# Reading the interface between a nanobody and a DinB family protein

A histidine on one helix of the target, its ring able both to hydrogen-bond and to lie against aromatic side chains, met the first and second binding loops (CDR1 and CDR2) of the starting nanobody. The target was a DinB family protein from Sphingobacteriaceae. Every structure and outcome described here was computed, not measured.

Target sequence: MKSNPAKWSKKELLGHLIDSAANNHHRFVRARYEDVPTIFYDQNKWNELSHYNEMDPKQLIQFWVNYNKHLAFLMSFLSEDDLKRECKTANEQVYSLEFFCTDYVTHLEHHLHQLVDYD

Starting nanobody: QVQLQESGGGLVQAGGSLRLSCAVSGSIDYISKMDWYRQAPGKQRELVASLTYSGSTNYADSVKGRFTITRDNAKNTVYLQMNSLKPEDTAVYYCHALLRLNDGNDYAQYYWGQGTQVTVSS

Co-folded model of the target and the binder:
Amino acid sequence: MKSNPAKWSKKELLGHLIDSAANNHHRFVRARYEDVPTIFYDQNKWNELSHYNEMDPKQLIQFWVNYNKHLAFLMSFLSEDDLKRECKTANEQVYSLEFFCTDYVTHLEHHLHQLVDYD
Amino acid sequence: QVQLQESGGGLVQAGGSLRLSCAVSGSIDYISKMDWYRQAPGKQRELVASLTYSGSTNYADSVKGRFTITRDNAKNTVYLQMNSLKPEDTAVYYCHALLRLNDGNDYAQYYWGQGTQVTVSS
Repeated sequence: MKSNPAKWSKKELLGHLIDSAANNHHRFVRARYEDVPTIFYDQNKWNELSHYNEMDPKQLIQFWVNYNKHLAFLMSFLSEDDLKRECKTANEQVYSLEFFCTDYVTHLEHHLHQLVDYD
Repeated sequence: QVQLQESGGGLVQAGGSLRLSCAVSGSIDYISKMDWYRQAPGKQRELVASLTYSGSTNYADSVKGRFTITRDNAKNTVYLQMNSLKPEDTAVYYCHALLRLNDGNDYAQYYWGQGTQVTVSS
């Protein structure tokens, strides 16, 4: 049974964005030197075992900001040839780095809208 | 399980209009992208229209100005309004969606519908 992200606290939702950054950090680096690496993670277990609700909110926000700045930095070095390199998912589907960059941004946009609506 | 169900196809005279629907059922988080493809007998499946999460649209040159893709987020349904239909538009039309599910996966996945027949008589 999969967790429902709508049940997450604000801290857990922000932590989820950090976890997404970590997994895509692997994609943005490993696809450039591994041949079609398989990269995925269990979102619910990562959220559960990371204890984001127990973190200082300022520390959590600062980590998220800095990690996303780092990912933006890494993406700026991806050439057109790099963007064509591929990763395999848990369901054996193969997608390009360009796909994962777009998917990452869409996922981030979606959950940032959720965070704003939590007010 | 996630399913895409097209509807709204049928027989119509040239110059007429049809509205196709693609309803997404199942436990989804959001629709990342929605496409309409079509396949005429003996031809390859071709992209007709697409709509991204942010609302950007793209259309095949052959339908530009005549077809409009829209969505209703409350119903998880995407529409293709098809105006000024021509015999050349005759095809099976397929919904193709990039969906983020509530299943614990960390990426969106593509799904196909089963298709709906559109026949335009001269």

Residues are numbered sequentially along each chain, not by an antibody scheme. Each variant was made from the best design so far, called the parent.

## 1. D29H and Y30H

In CDR1, binder Asp29 hydrogen-bonded to that histidine, target His110, while binder Tyr30 rested against target Thr106 and His110. The variant ranked far worse and was dropped. It could not be placed reliably on the target. Losing tyrosine's broad ring may have mattered, but neither mutation was tested alone.

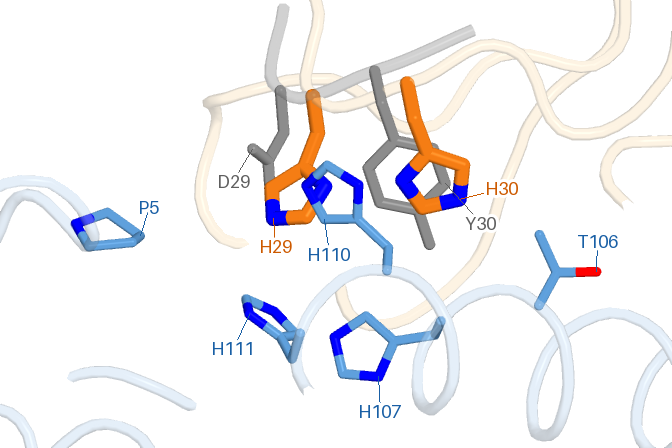
D29H and Y30H near target Thr106 and His110, with old side chains gray, new ones orange and target residues blue. Here and below, any dashes link polar atoms that lie close in one sampled model; the discussion ignores those that don't recur across predictions.

## 2. D106L and Y110R

In CDR3, binder Asp106 formed a salt bridge with target Arg27, hydrogen-bonded to Asn23 and lay against Tyr41. Binder Tyr110 grazed target Tyr95 and Phe99. Predicted affinity fell sharply, and no dependable binding mode emerged. Leucine cannot replace a carboxylate's polar bonds, and arginine may have suited the aromatic patch poorly.

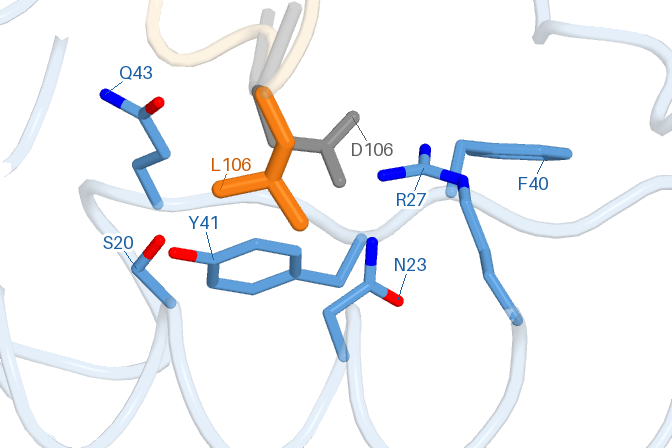
D106L laid onto the parent's pose, near target Asn23, Arg27 and Tyr41.

## 3. R100Q and Y107L

Binder Arg100, in CDR3, made a salt bridge with target Asp103 and both contacted and hydrogen-bonded to target His107. Binder Tyr107 leaned on target Thr89 and hydrogen-bonded to Asn91. This pair ranked worse, leaving the parent unchanged. Its placement was uncertain, though losing arginine's reach or the aromatic ring could explain the decline.

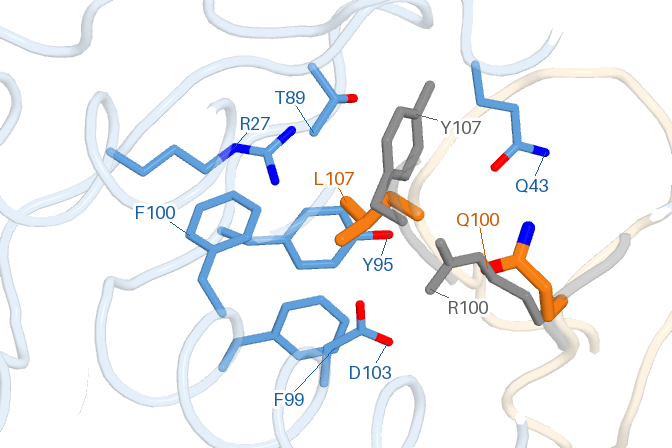
R100Q and Y107L with target Thr89, Tyr95 and Asp103.

## 4. R100N and N105L

Binder Arg100 was replaced again, along with Asn105 of CDR3, which brushed target Gln43 and Asn91. The mutations were predicted to impair binding and were not kept. Asn100 scarcely reached target Asp103 and lacked the contact with target His107, while Leu105 skimmed target Gln43 and Ala90. Shortening residue 100 seemed the likelier cost.

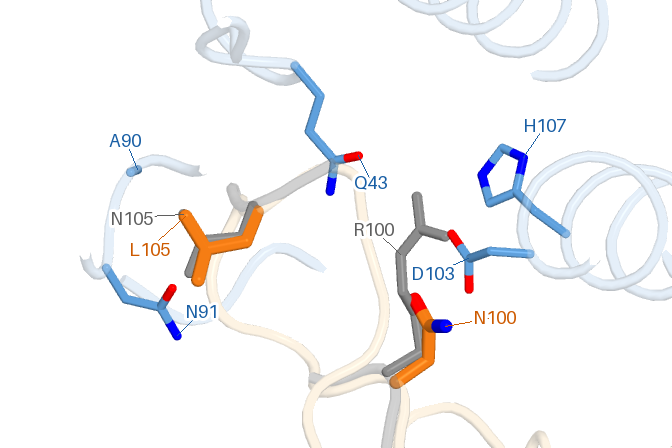
R100N and N105L with target Gln43, Ala90, Asp103 and His107.

## 5. Y107H and Y110F

Binder Tyr107 touched target Thr89 and Asn91, and binder Tyr110 sat at the edge of target Tyr95 and Phe99. The variant ranked better and became the parent.

Binder His107 now nestled against target Thr89, Tyr95 and Phe100, and binder Phe110 against target Tyr95 and Phe99. Binder Asp106 gained contact with target Phe40 and a hydrogen bond to the Tyr41 backbone. Closer aromatic packing plausibly helped, even as binder Arg100 lost its salt bridge.

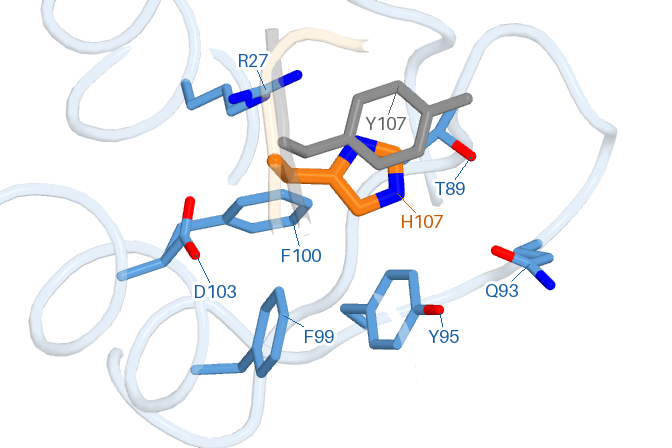
Y107H among target Thr89, Tyr95 and Phe100.

## 6. Y53R and H107L

In CDR2, binder Tyr53 lay across target Thr106, Glu109 and His110, hydrogen-bonding to the last. Binder His107 contacted target Thr89, Tyr95 and Phe100. Replacing both was predicted to destabilize the complex severely. No trustworthy arrangement was found, but leucine at binder position 107 had now appeared in two poorer variants, suggesting a preference for a ring.

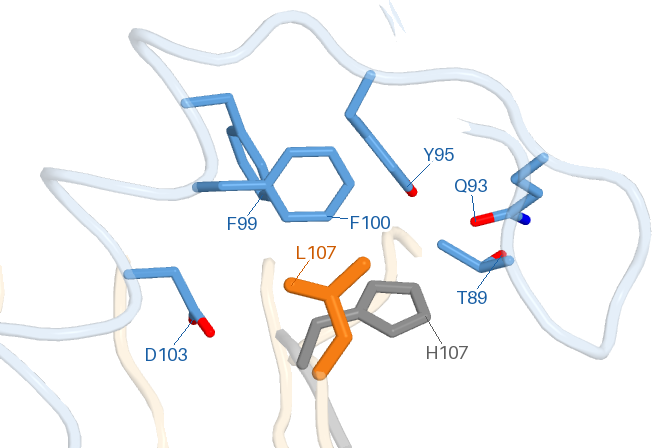
H107L beside target Thr89, Tyr95 and Phe100.

## 7. D29E and N105S

Binder Asp29 hydrogen-bonded to target His110, while binder Asn105 lightly touched target Gln43 and Asn91. Predicted affinity rose, and both mutations were carried forward. Glu29 rested on target His110 and hydrogen-bonded to His111, whereas Ser105 only brushed target Gln43. Glutamate's extra reach may have helped, although a contribution from serine could not be excluded.

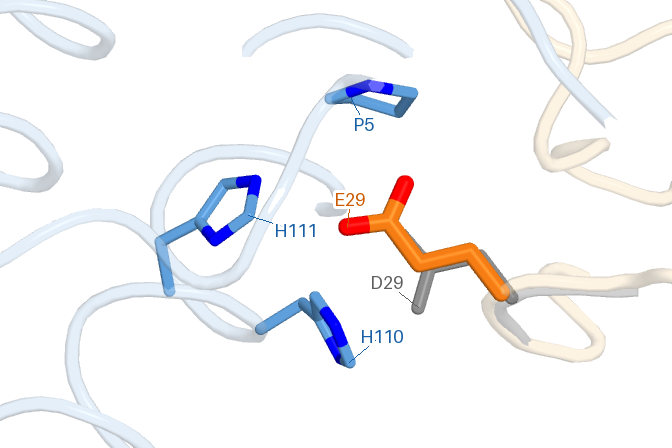
D29E near target Pro5, His110 and His111.

## 8. Y30R and Y53N

Binder Tyr30 and Tyr53 both covered the target helix around Thr106 and His110. The variant ranked far worse than the parent, and its position on the target remained unresolved. A flexible cation and a small amide probably could not reproduce the flat surfaces of the rings.

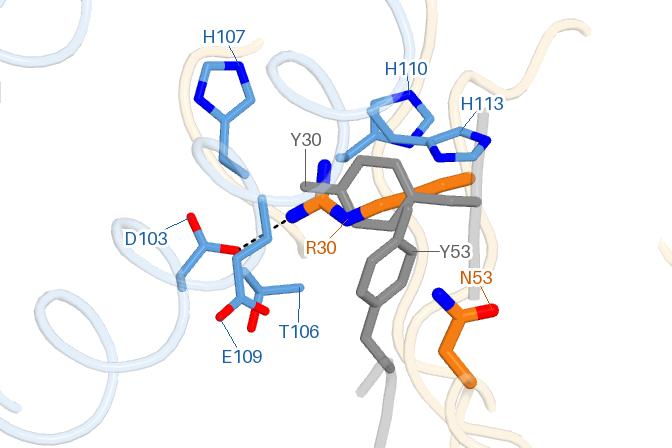
Y30R and Y53N facing target Thr106, Glu109 and His110.

## 9. D106I and A108V

Binder Asp106 engaged target Asn23, Arg27, Phe40 and Tyr41, and the backbone of nearby binder Ala108 hydrogen-bonded to target Asp103. These mutations were predicted to impair binding greatly, and no reliable complex formed in the model. Isoleucine presumably left target Arg27 without its charged partner, while branched valine may have crowded the loop.

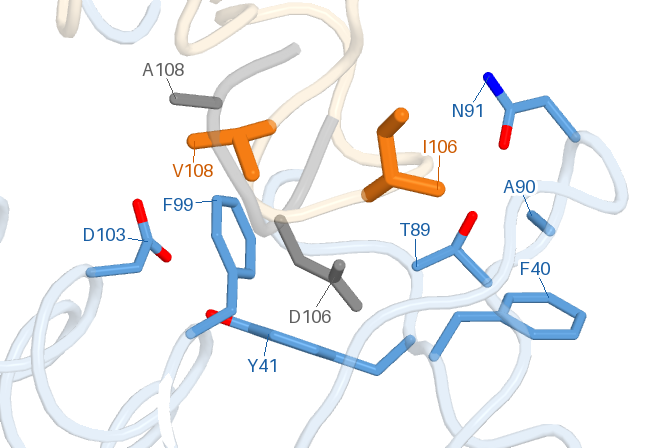
D106I and A108V with target Phe40, Tyr41 and Asp103.

## 10. Y30R and Y53V

The binder tyrosines over target Thr106 and His110 were exchanged again, this time with valine at position 53. Predicted affinity dropped steeply, with no credible placement. A small hydrophobic side chain did not rescue the pair, but because variant 8 also carried Arg30, that mutation alone could have explained both results.

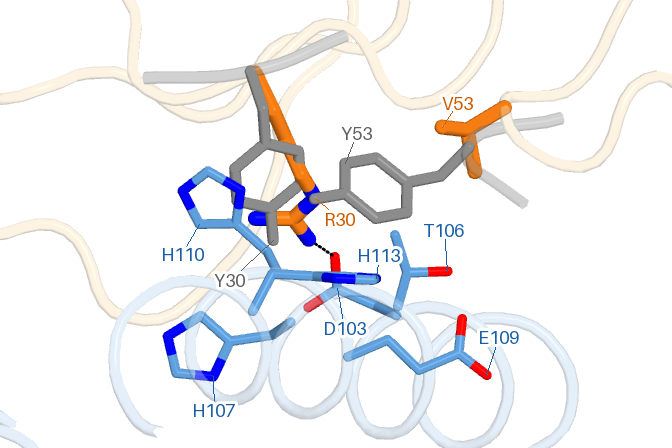
Y30R and Y53V facing target Thr106, Glu109 and His110.

## 11. R100G and D103H

In this parent, binder Arg100 hydrogen-bonded to target Gln43 and lay against target His107. The binder's own Asp103, in CDR3, just reached target Lys2. The variant ranked far worse and could not be positioned with confidence. Glycine removed arginine's side chain and may also have loosened the loop; the histidine's share was unknown.

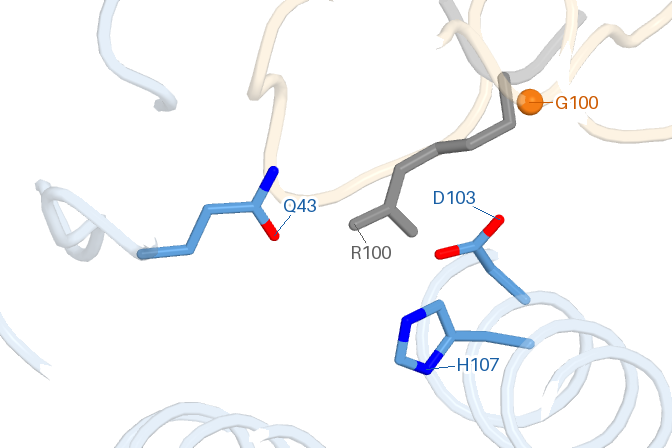
R100G near target Gln43, Asp103 and His107.

## 12. G104N and S105L

In CDR3, binder Gly104 made only glancing contact with target Lys2 and Gln43, as binder Ser105 did with Gln43. The pair was predicted to stabilize the complex and gave the new parent.

Asn104 pressed against target Asp42 and hydrogen-bonded to it and to the backbones of Gln43 and Asn44. Both new residues bonded to target Gln43 through their own backbones, and Leu105 settled against target Asn91. Binder Asp106 also gained contact with target Gln43, and binder His107 a hydrogen bond to target Thr89. The likely benefit was that a loosely engaged segment now matched a polar target loop.

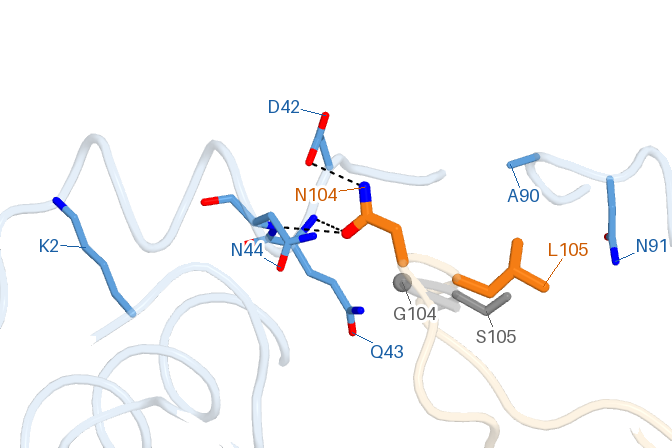
G104N and S105L with target Asp42, Gln43, Asn44 and Asn91.

## 13. R100K and D106H

Binder Arg100 spanned target Gln43 and His107, while binder Asp106 held target Asn23, Arg27 and the loop around Tyr41. The variant ranked far worse, and its binding mode was unclear. Histidine was the third replacement for Asp106 to accompany a large decline, pointing to a need for negative charge there. Lysine, however, may also have missed arginine's contacts.

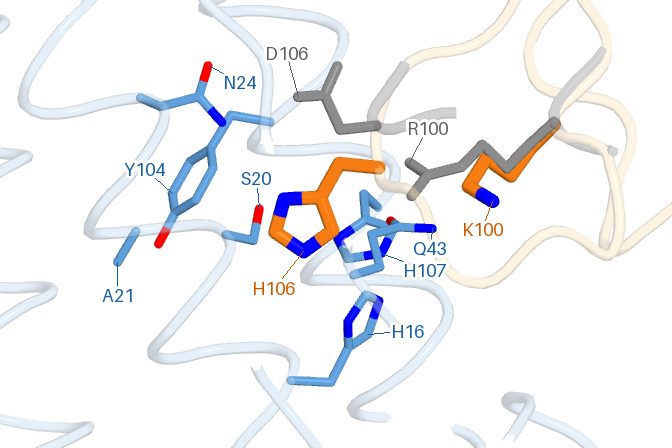
D106H and R100K laid onto the parent's pose, near target Ser20, Gln43 and His107.

## 14. L98F and L105Y

In CDR3, binder Leu98 touched target Phe99, and binder Leu105 met target Asn91 and Gln43. Predicted affinity fell substantially, so the parent stayed.

Both larger rings kept those contacts, and Tyr105 added target Ala90. Binder Arg100 regained its salt bridge, but binder Asn104 lost its bond to target Asn44, and binder Phe110 traded target Phe99 for Gln93. Extra bulk may have shifted CDR3, though the contacts did not explain so large a fall.

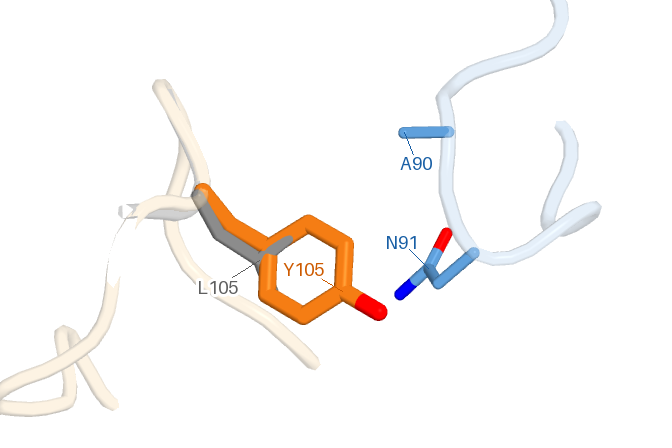
L105Y beside target Ala90 and Asn91.

## 15. Y30F and A108Q

Binder Tyr30 lay against target Thr106, His107 and His110, and binder Ala108 bonded through its backbone to target Asp103. The variant ranked far worse.

Phe30 retained the ring's contacts, and Gln108 added packing and a hydrogen bond with target Asp103. However, binder Asn104 lost the bond from its backbone to target Gln43, and binder Phe110 lost its packing with target Tyr95. Glutamine may have displaced the loop, although the missing tyrosine hydroxyl could also have mattered.

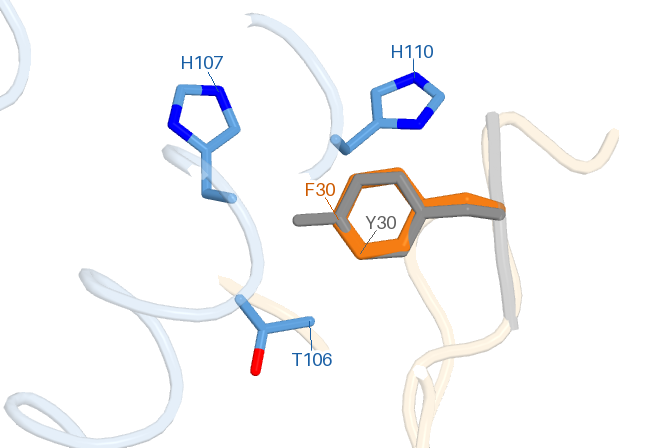
Y30F against target Thr106, His107 and His110.

## What the target wants from a binder

The best design was variant 12, which carried D29E, G104N, N105L (by way of serine), Y107H and Y110F. It ranked far better than the start, with a confidently predicted interface, although binder Glu29 was no longer among the main contacts.

Final nanobody: QVQLQESGGGLVQAGGSLRLSCAVSGSIEYISKMDWYRQAPGKQRELVASLTYSGSTNYADSVKGRFTITRDNAKNTVYLQMNSLKPEDTAVYYCHALLRLNDNLDHAQFYWGQGTQVTVSS

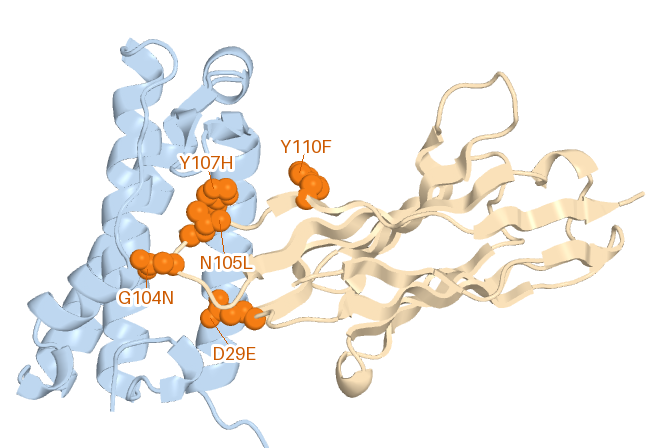
The whole final complex, with the target pale blue, the binder pale orange and side chains that differ from the start as orange spheres.

Because mutations came in pairs, preferences at single positions remained inferences. The predictions favored tyrosines at binder positions 30 and 53 over the target's His110 helix, and binder Asp106 facing target Arg27 and Asn23. They favored binder Arg100 reaching target Gln43 and His107, even without a salt bridge, and binder Asn104 with Leu105 along the target's Gln43 loop. The aromatic patch around target Tyr95 and Phe99 was best served by binder Leu98, His107 and Phe110.

The predictions argued against stripping the binder's aromatic rings, neutralizing Asp106, shortening Arg100, or adding bulk beyond Leu98, Leu105 and Ala108. They favored side chains that fitted while preserving the rest of CDR3's contacts.